Student: The target is a DUF6415 family natural product biosynthesis protein from Streptomyces.

Target sequence: MHRIPVDTVAVLVAKTLVPYNLKPPDGEIEVLRSGLARHGEQLRGEVVRLGRADAAAAALEDWRALIGSGPENSPLGAWNHARALARAVKAFRHVIDSGPTEP

Starting antibody Fv, numbered sequentially along each chain: VH: EVQLVQSGAEVKKPGESLKISCKGSGYTSTDVFIGWVRQMPGKGLEWMGMIYIAISYTRYSPSFQGQVTISADKSITTAYLQWSSLKASDTAMYYCARSGPEDEFATLDPWGQGTLVTVSS VL: DIVMTQTPLSSPVTLGQPASISCRSSQSLLMLGGVNMLSWLQQRPGQPPRLLIYKASNRASGVPDRFSGSGAGTDFTLKISRVEAEDVGVYYCMQDAQLPVTFGGGTKVEIK

Backbone model:
């Protein structure tokens, strides 16, 4: 039984999009990045499967770039990358949940 | 009119458990952090940790990890600080303070009135 | 952890005269966007801490303009231009540039 509830994804995003100066330890950042990458890829596929790619065009482009490049090799690179992944995941969820008439 | 109101003073014996509270008012969002700060008698301030109320996400100072439990009840906008077994060295004033995620950088404001915990034989 | 060093430990001041408190951090508190994550707190006798200054130089709401903060990076100063009786208490610097949040050791301001 696969268990990926919506609240788990929402929690992951909320932990990653805390105020910038509340950066978690490096080990937690890697857990966040890994989870966001996995859930984000599932959500990306759902956006495409539902025919919603136009509604999520900017987020899909960002996702491709983020996954392709990975984090910068800098002291804050992993944190910045995690936050960018979280913003894309948030956008995917919005598109999936809102439907075509959502303002 | 944002306020943090803490539970009253406690007098306890070593080995007893304790849970103190910090209730927020004057705001409706659970999208806030509550931090806990210890001040031992005659000493300075020590950050113990914080909790993101909305999701019960905690961060502990390494000095307090495993020593206390921080928790929350978001339905009443309340954070808790808890000991399973008090020590005499836990005698201190304990403050809570709010930090919100409304801007890019958080700071501690406002502060609660404090809860004095006295642990003695 | 970022170590915060405050001087002096005690500052006895004649009423109406200035006071100056120094805070140094073991690491730069300068964050992205040019913001120094350094706050000053006032703790009057028997009271909780109160935010005076945030982001090194911004006065919190309701704080009199005789309080001013300055500095950047690792070196910060709180000044009280004319000390009043109500300013008696302990002043702490605080950094939240990274967790854990850390505080200076405090400076007691008192009227001599």
């Amino acid at each position: 039984m696969h268990r990926i509830p919506v609240d788990t994804v929402a929690v992951l995003v909320a932990k990653t999009l805390v105020p910038y100066n509340l950066k978690p330890p490096d080990g937690e950042i890697e857990v966040l990045r890994s989870g966001l990458a996995r859930h984000g890829e599932q959500l990306r596929g759902e956006v495409v499967r539902l025919g919603r790619a136009d509604a999520a065009a900017a987020a899909l482009e960002d996702w491709r770039a983020l996954i392709g490049s990975g984090p910068e090799n800098s002291p804050l690179g992993a944190w910045n990358h995690a936050r960018a992944l979280a913003r894309a995941v948030k956008a995917f969820r919005h598109v999936i949940d809102s439907g075509p008439t959502e303002p | 009119e944002v306020q943090l109101v803490q539970s009253g003073a406690e007098v306890k014996k070593p080995g007893e458990s304790l849970k103190i509270s910090c209730k927020g008012s004057g705001y409706t969002s659970t999208d806030v952090f509550i931090g806990w700060v210890r001040q031992m008698p005659g000493k300075g301030l020590e950050w113990m940790g914080m909790i993101y109320i909305a999701i019960s996400y905690t961060r502990y100072s390494p000095s307090f990890q495993g020593q206390v439990t921080i928790s929350a009840d978001k339905s009443i906008t309340t954070a808790y600080l808890q000991w399973s077994s008090l020590k005499a060295s836990d005698t201190a004033m304990y403050y809570c303070a709010r930090s919100g995620p409304e801007d890019e950088f958080a700071t501690l404001d406002p502060w609660g009135q404090g809860t004095l915990v006295t642990v003695s034989s | 952890d970022i170590v915060m060093t405050q001087t002096p430990l005690s500052s006895p001041v004649t009423l109406g005269q200035p006071a100056s408190i120094s805070c140094r951090s073991s690491q730069s508190l300068l964050m992205l966007g040019g913001v120094n994550m350094l706050s000053w707190l006032q703790q009057r006798p028997g009271q909780p801490p109160r935010l005076l200054i945030y982001k090194a130089s911004n006065r919190a709401s309701g704080v009199p303009d005789r309080f001013s903060g300055s500095g950047a990076g690792t070196d910060f100063t709180l000044k009280i231009s004319r000390v009043e009786a109500e300013d008696v208490g302990v002043y702490y610097c605080m950094q939240d540039a990274q967790l854990p949040v850390t505080f200076g050791g405090g400076t007691k301001v008192e009227i001599k």

Every structure and effect on binding discussed here comes from computation, not experiment.

In the first trial, does heavy S99L impair binding to the target?

Tutor: No, it is predicted to improve binding. The serine, in CDR-H3, has no steady contact with the target, while leucine just reaches target L22. Heavy A106 also comes to rest against that residue, and light L32 meets target L76, though heavy I55 loses its packing against target V11. A larger nonpolar side chain plausibly helps enclose the target's leucine. This variant becomes the parent, the design on which further mutations are made.

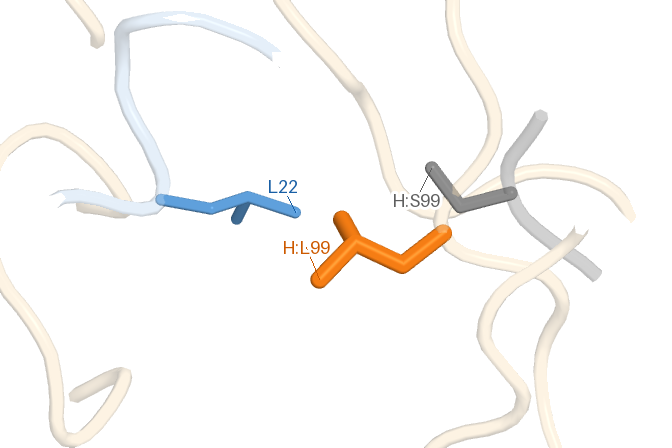
Heavy S99L beside target L22, with the old side chain in gray, the new one in orange and the target in blue. Throughout, dashed lines are the polar contacts of just the one model drawn; only those that persist from model to model count as bonds in the text.

Student: Suppose heavy A106S is introduced. What happens to binding?

Tutor: It is expected to weaken sharply. In the parent, this CDR-H3 alanine nestles against target P19 and L22, and its backbone hydrogen-bonds to target N21. The serine variant has no reliably predicted arrangement on the target, so its contacts are unknown. A hydroxyl may be poorly tolerated between such nonpolar neighbours. Alanine stays.

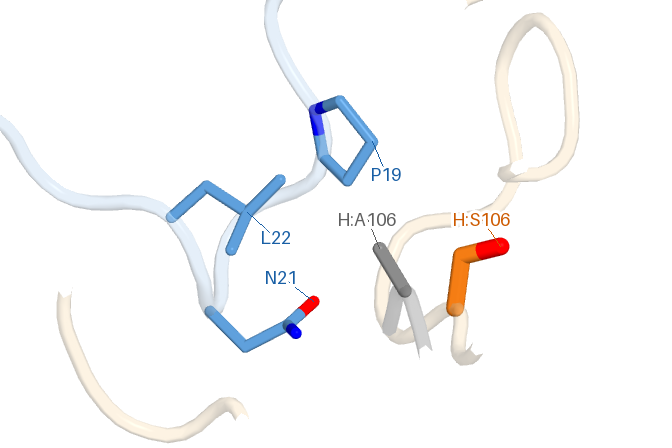
Heavy A106S with target P19, N21 and L22.

Student: What does heavy A106I do to binding?

Tutor: It greatly weakens predicted binding, and again the complex is too uncertain to interpret. Isoleucine is nonpolar, but it is branched and much bulkier than alanine. Taken with serine, it suggests a snug space that suits a methyl group and little more. The parent is unchanged.

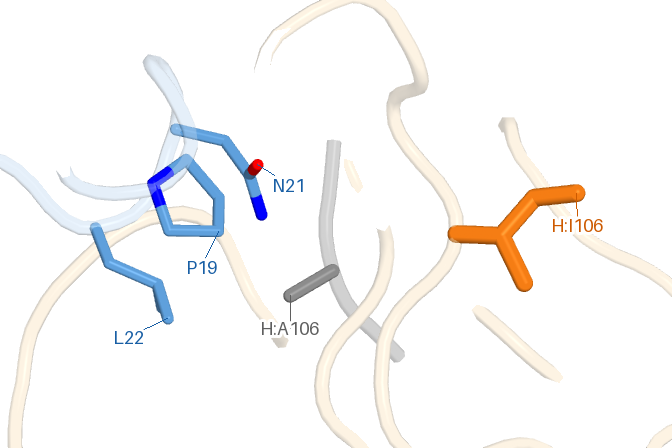
Heavy A106I alongside target P19, N21 and L22.

Student: Is heavy L99V favourable or unfavourable for binding?

Tutor: Unfavourable, by prediction. Valine itself sits against target L22, which leucine only grazes, but heavy A106 and light L99 both lose their packing with that residue. The fit of the whole group around target L22 seems to matter more than one direct contact. Leucine is kept.

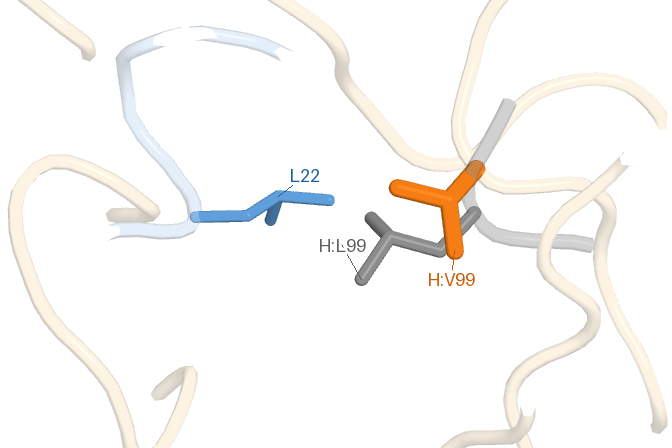
Heavy L99V next to target L22.

Student: In the computational model, does light L32P/G34N tighten or loosen the complex?

Tutor: It tightens the modelled complex. Both positions lie in CDR-L1. Proline rests against target Y20 and L76 just as leucine does, and light position 34 has no steady target contact as either glycine or asparagine, so the contacts do not explain the gain. Adding proline and removing glycine could stiffen the loop, but neither mutation can be credited alone. Both pass into the parent.

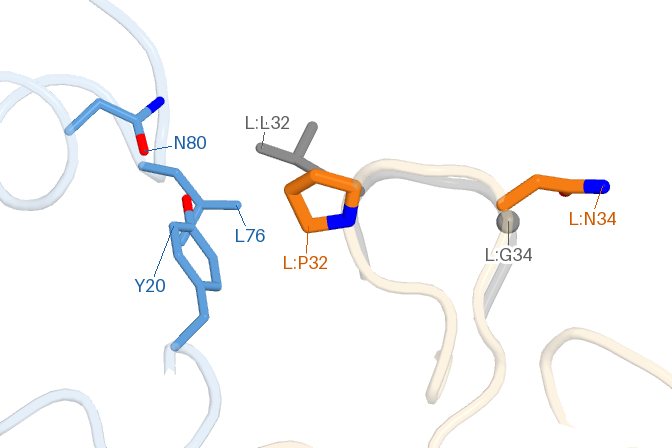
Light L32P/G34N with target Y20, L76 and N80.

Student: Does the heavy Y52W/R59W variant enhance binding?

Tutor: No, it reduces predicted binding by a wide margin. In the parent's CDR-H2, heavy Y52 lies against target A14 and V18, while heavy R59 hydrogen-bonds to the backbone of target L22 and leans on P24. Heavy W52 keeps only target A14, and heavy W59 trades the arginine's contacts for target V18. The bulky rings may force a different fit, though their separate effects are unknown. Neither is kept.

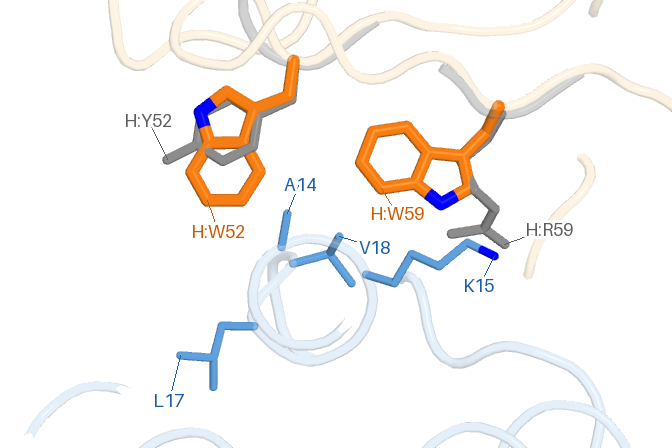
Heavy Y52W/R59W with target A14, K15, L17 and V18, the old binder laid onto the new pose.

Student: Does heavy R59Y/F105Q impair binding?

Tutor: Yes, computed binding is severely impaired, and the antibody cannot be placed on the target with confidence. Tyrosine lacks the flexible, charged donor group that arginine offers to the backbone of target L22. Glutamine takes away the CDR-H3 ring that lies against target Y20 and N21. Either loss, or both, could be responsible, and the parent stands.

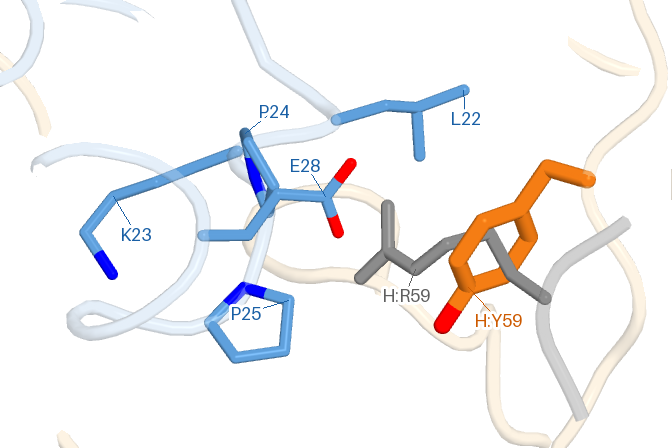
Heavy R59Y with target L22, K23, P24, P25 and E28.

Student: Suppose heavy F105M/light L99I is introduced. What happens then?

Tutor: Binding is expected to weaken. Methionine keeps the phenylalanine's contacts with target Y20 and N21, and isoleucine in CDR-L3 still meets target L22, but heavy A106 loses its packing against that leucine. Both replacements are hydrophobic, so shape may matter here as well as oiliness. The trial does not separate the two mutations, and both are dropped.

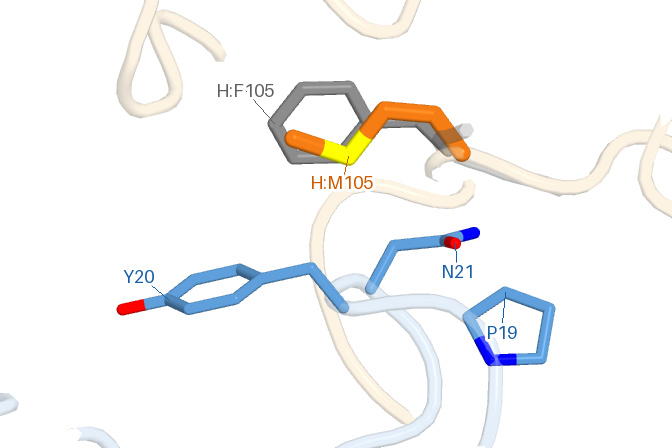
Heavy F105M beside target P19, Y20 and N21.

Student: What does heavy A106G/light D96G do to binding?

Tutor: It weakens binding greatly in the model. Heavy G106 merely brushes target N21, without the alanine's hydrogen bond or its packing against target P19 and L22. Light G96, in CDR-L3, retains the backbone hydrogen bond to target N21. The lost contacts point toward the missing alanine methyl, but either glycine could also make its loop more mobile. Neither is carried forward.

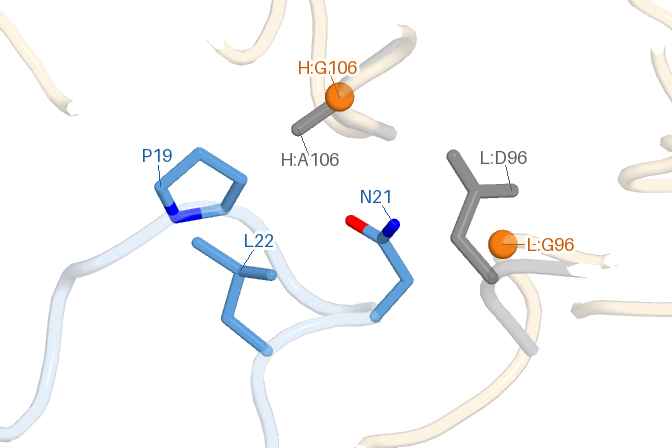
Heavy A106G/light D96G with target P19, N21 and L22.

Student: Is heavy T107I favourable or unfavourable?

Tutor: Favourable for predicted binding. Neither threonine nor isoleucine at this CDR-H3 position makes a steady contact with the target, so the contacts offer no explanation. Since it directly follows heavy A106, isoleucine might support the loop from within the antibody, but that is conjecture. The mutation joins the parent.

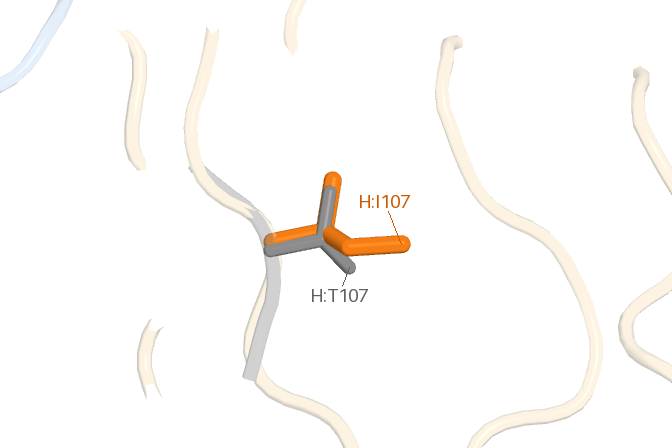
Heavy T107I, with no target residue near enough to be drawn.

Student: Does heavy Y57F/F105A tighten or loosen the modelled complex?

Tutor: The model has it loosening drastically, with no dependable placement on the target. In the parent, heavy Y57 in CDR-H2 lies against target K15 and E28 and hydrogen-bonds to the glutamate. Phenylalanine lacks the tyrosine's hydroxyl, and alanine at heavy 105 removes the ring that meets target Y20 and N21. Two separate parts of the interface probably suffer at once. The parent keeps both of its residues.

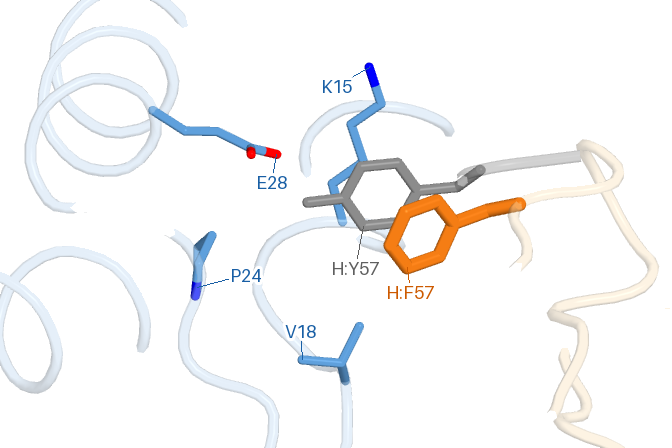
Heavy Y57F among target K15, V18, P24 and E28.

Student: Does the heavy L99D variant enhance binding?

Tutor: No, it reduces computed binding. In the current parent, heavy L99 is settled against target L22, whereas aspartate makes no lasting target contact. A short, charged side chain is a poor partner for leucine. With serine and valine also ranking below leucine here, the position appears to favour both reach and nonpolar character. Leucine remains.

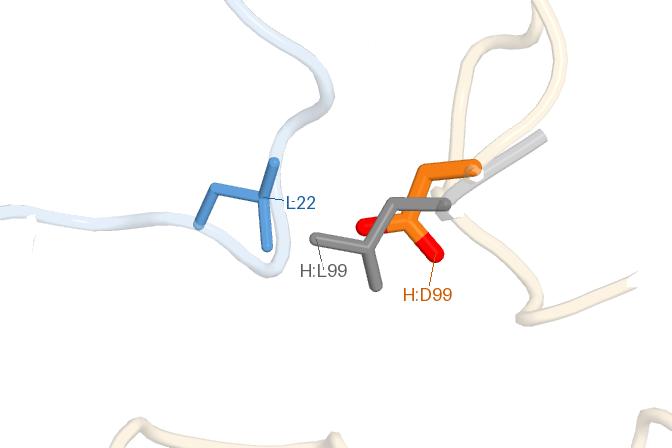
Heavy L99D near target L22.

Student: Does heavy Y57F/light P32S impair binding?

Tutor: Yes, the predicted loss is large. Heavy F57 stays against target K15 but loses both the packing and the hydrogen bond with E28. Light S32 only skims target Y20 and no longer meets L76, and heavy M50 parts from target L22.

New contacts do appear: light M37 meets target N21, light Q98 hydrogen-bonds to target K23, and light L99 bonds to that lysine backbone to backbone. They evidently do not compensate. Both variants containing heavy Y57F fare badly, which suggests the hydroxyl matters, although no trial isolates it. The pair is set aside.

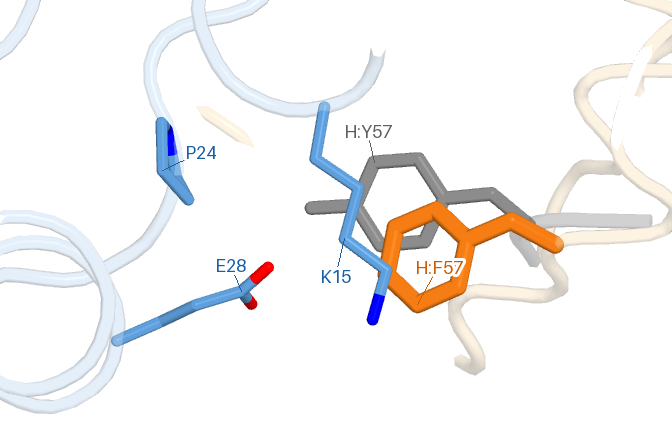
Heavy Y57F with target K15, P24 and E28.

Student: Suppose heavy I55T is introduced. What happens to binding?

Tutor: It is expected to become much weaker. This CDR-H2 isoleucine makes only glancing contact with target V11, A14 and K15, and threonine keeps just a faint touch on A14. A smaller, more polar residue may cover this helical patch less well, but such light contacts hardly account for the size of the drop. Isoleucine is retained.

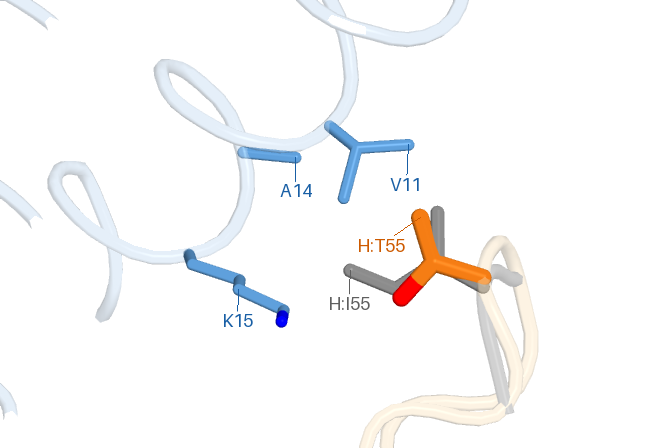
Heavy I55T beside target V11, A14 and K15.

Student: What does light A97T do to binding?

Tutor: It weakens predicted binding. Alanine and threonine alike only just reach target N21, so the contacts leave the difference unexplained. The branched side chain could disturb CDR-L3 next to light D96, whose backbone bonds to that asparagine. The parent stays as it is.

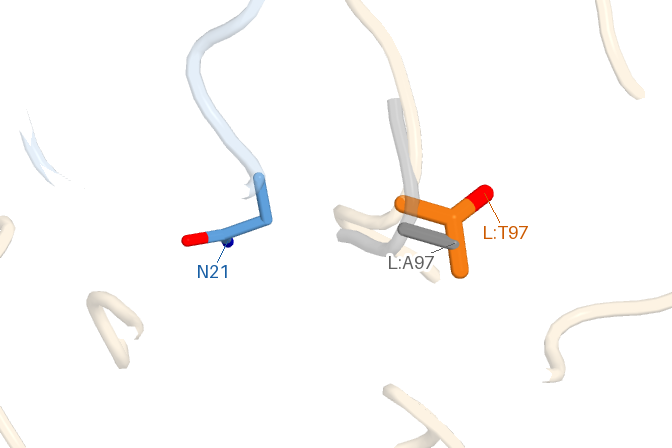
Light A97T next to target N21.

Student: Which design ranks best overall?

Tutor: The one carrying heavy S99L/T107I and light L32P/G34N. Its predicted binding is far better than the starting design's, and its interface is modelled with confidence.

Its sequence is: VH: EVQLVQSGAEVKKPGESLKISCKGSGYTSTDVFIGWVRQMPGKGLEWMGMIYIAISYTRYSPSFQGQVTISADKSITTAYLQWSSLKASDTAMYYCARLGPEDEFAILDPWGQGTLVTVSS VL: DIVMTQTPLSSPVTLGQPASISCRSSQSLLMPGNVNMLSWLQQRPGQPPRLLIYKASNRASGVPDRFSGSGAGTDFTLKISRVEAEDVGVYYCMQDAQLPVTFGGGTKVEIK

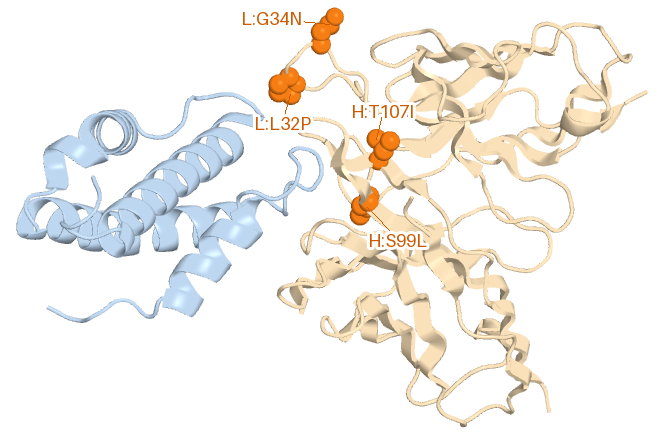
The whole final complex, with the target in pale blue, the binder in pale orange and the side chains that differ from the start as orange spheres.

Student: What does this target want from a binder?

Tutor: The predictions favour a close, mostly nonpolar fit around the target loop from V18 to P24. Target L22 is surrounded by heavy F33, M50, L99 and A106 and by light L99. Of the residues tried, leucine does best at heavy 99 and the small alanine at heavy 106. Heavy F105 and light M31 supply hydrophobic surfaces for target Y20 and N21, while light P32 meets target Y20 and L76.

Hydrogen bonds hold that loop in the model. The backbones of heavy A106 and light D96 bond to target N21, heavy E104 pairs backbone to backbone with target Y20, and the arginine at heavy 59 reaches the backbone of target L22 and K23. On the neighbouring helices, the favoured design sets heavy Y52 against target A14 and V18, and heavy Y57 against target K15 and E28, with a hydrogen bond to the glutamate. Isoleucine is preferred to threonine at heavy 55 and 107, despite little or no direct contact.

The predictions disfavour polarity or bulk at heavy 106, shorter or charged residues at heavy 99, and threonine at light 97. On the less direct evidence of paired mutations, they also argue against tryptophans at heavy 52 and 59, and for keeping the arginine at heavy 59, the hydroxyl at heavy 57 and the aromatic ring at heavy 105.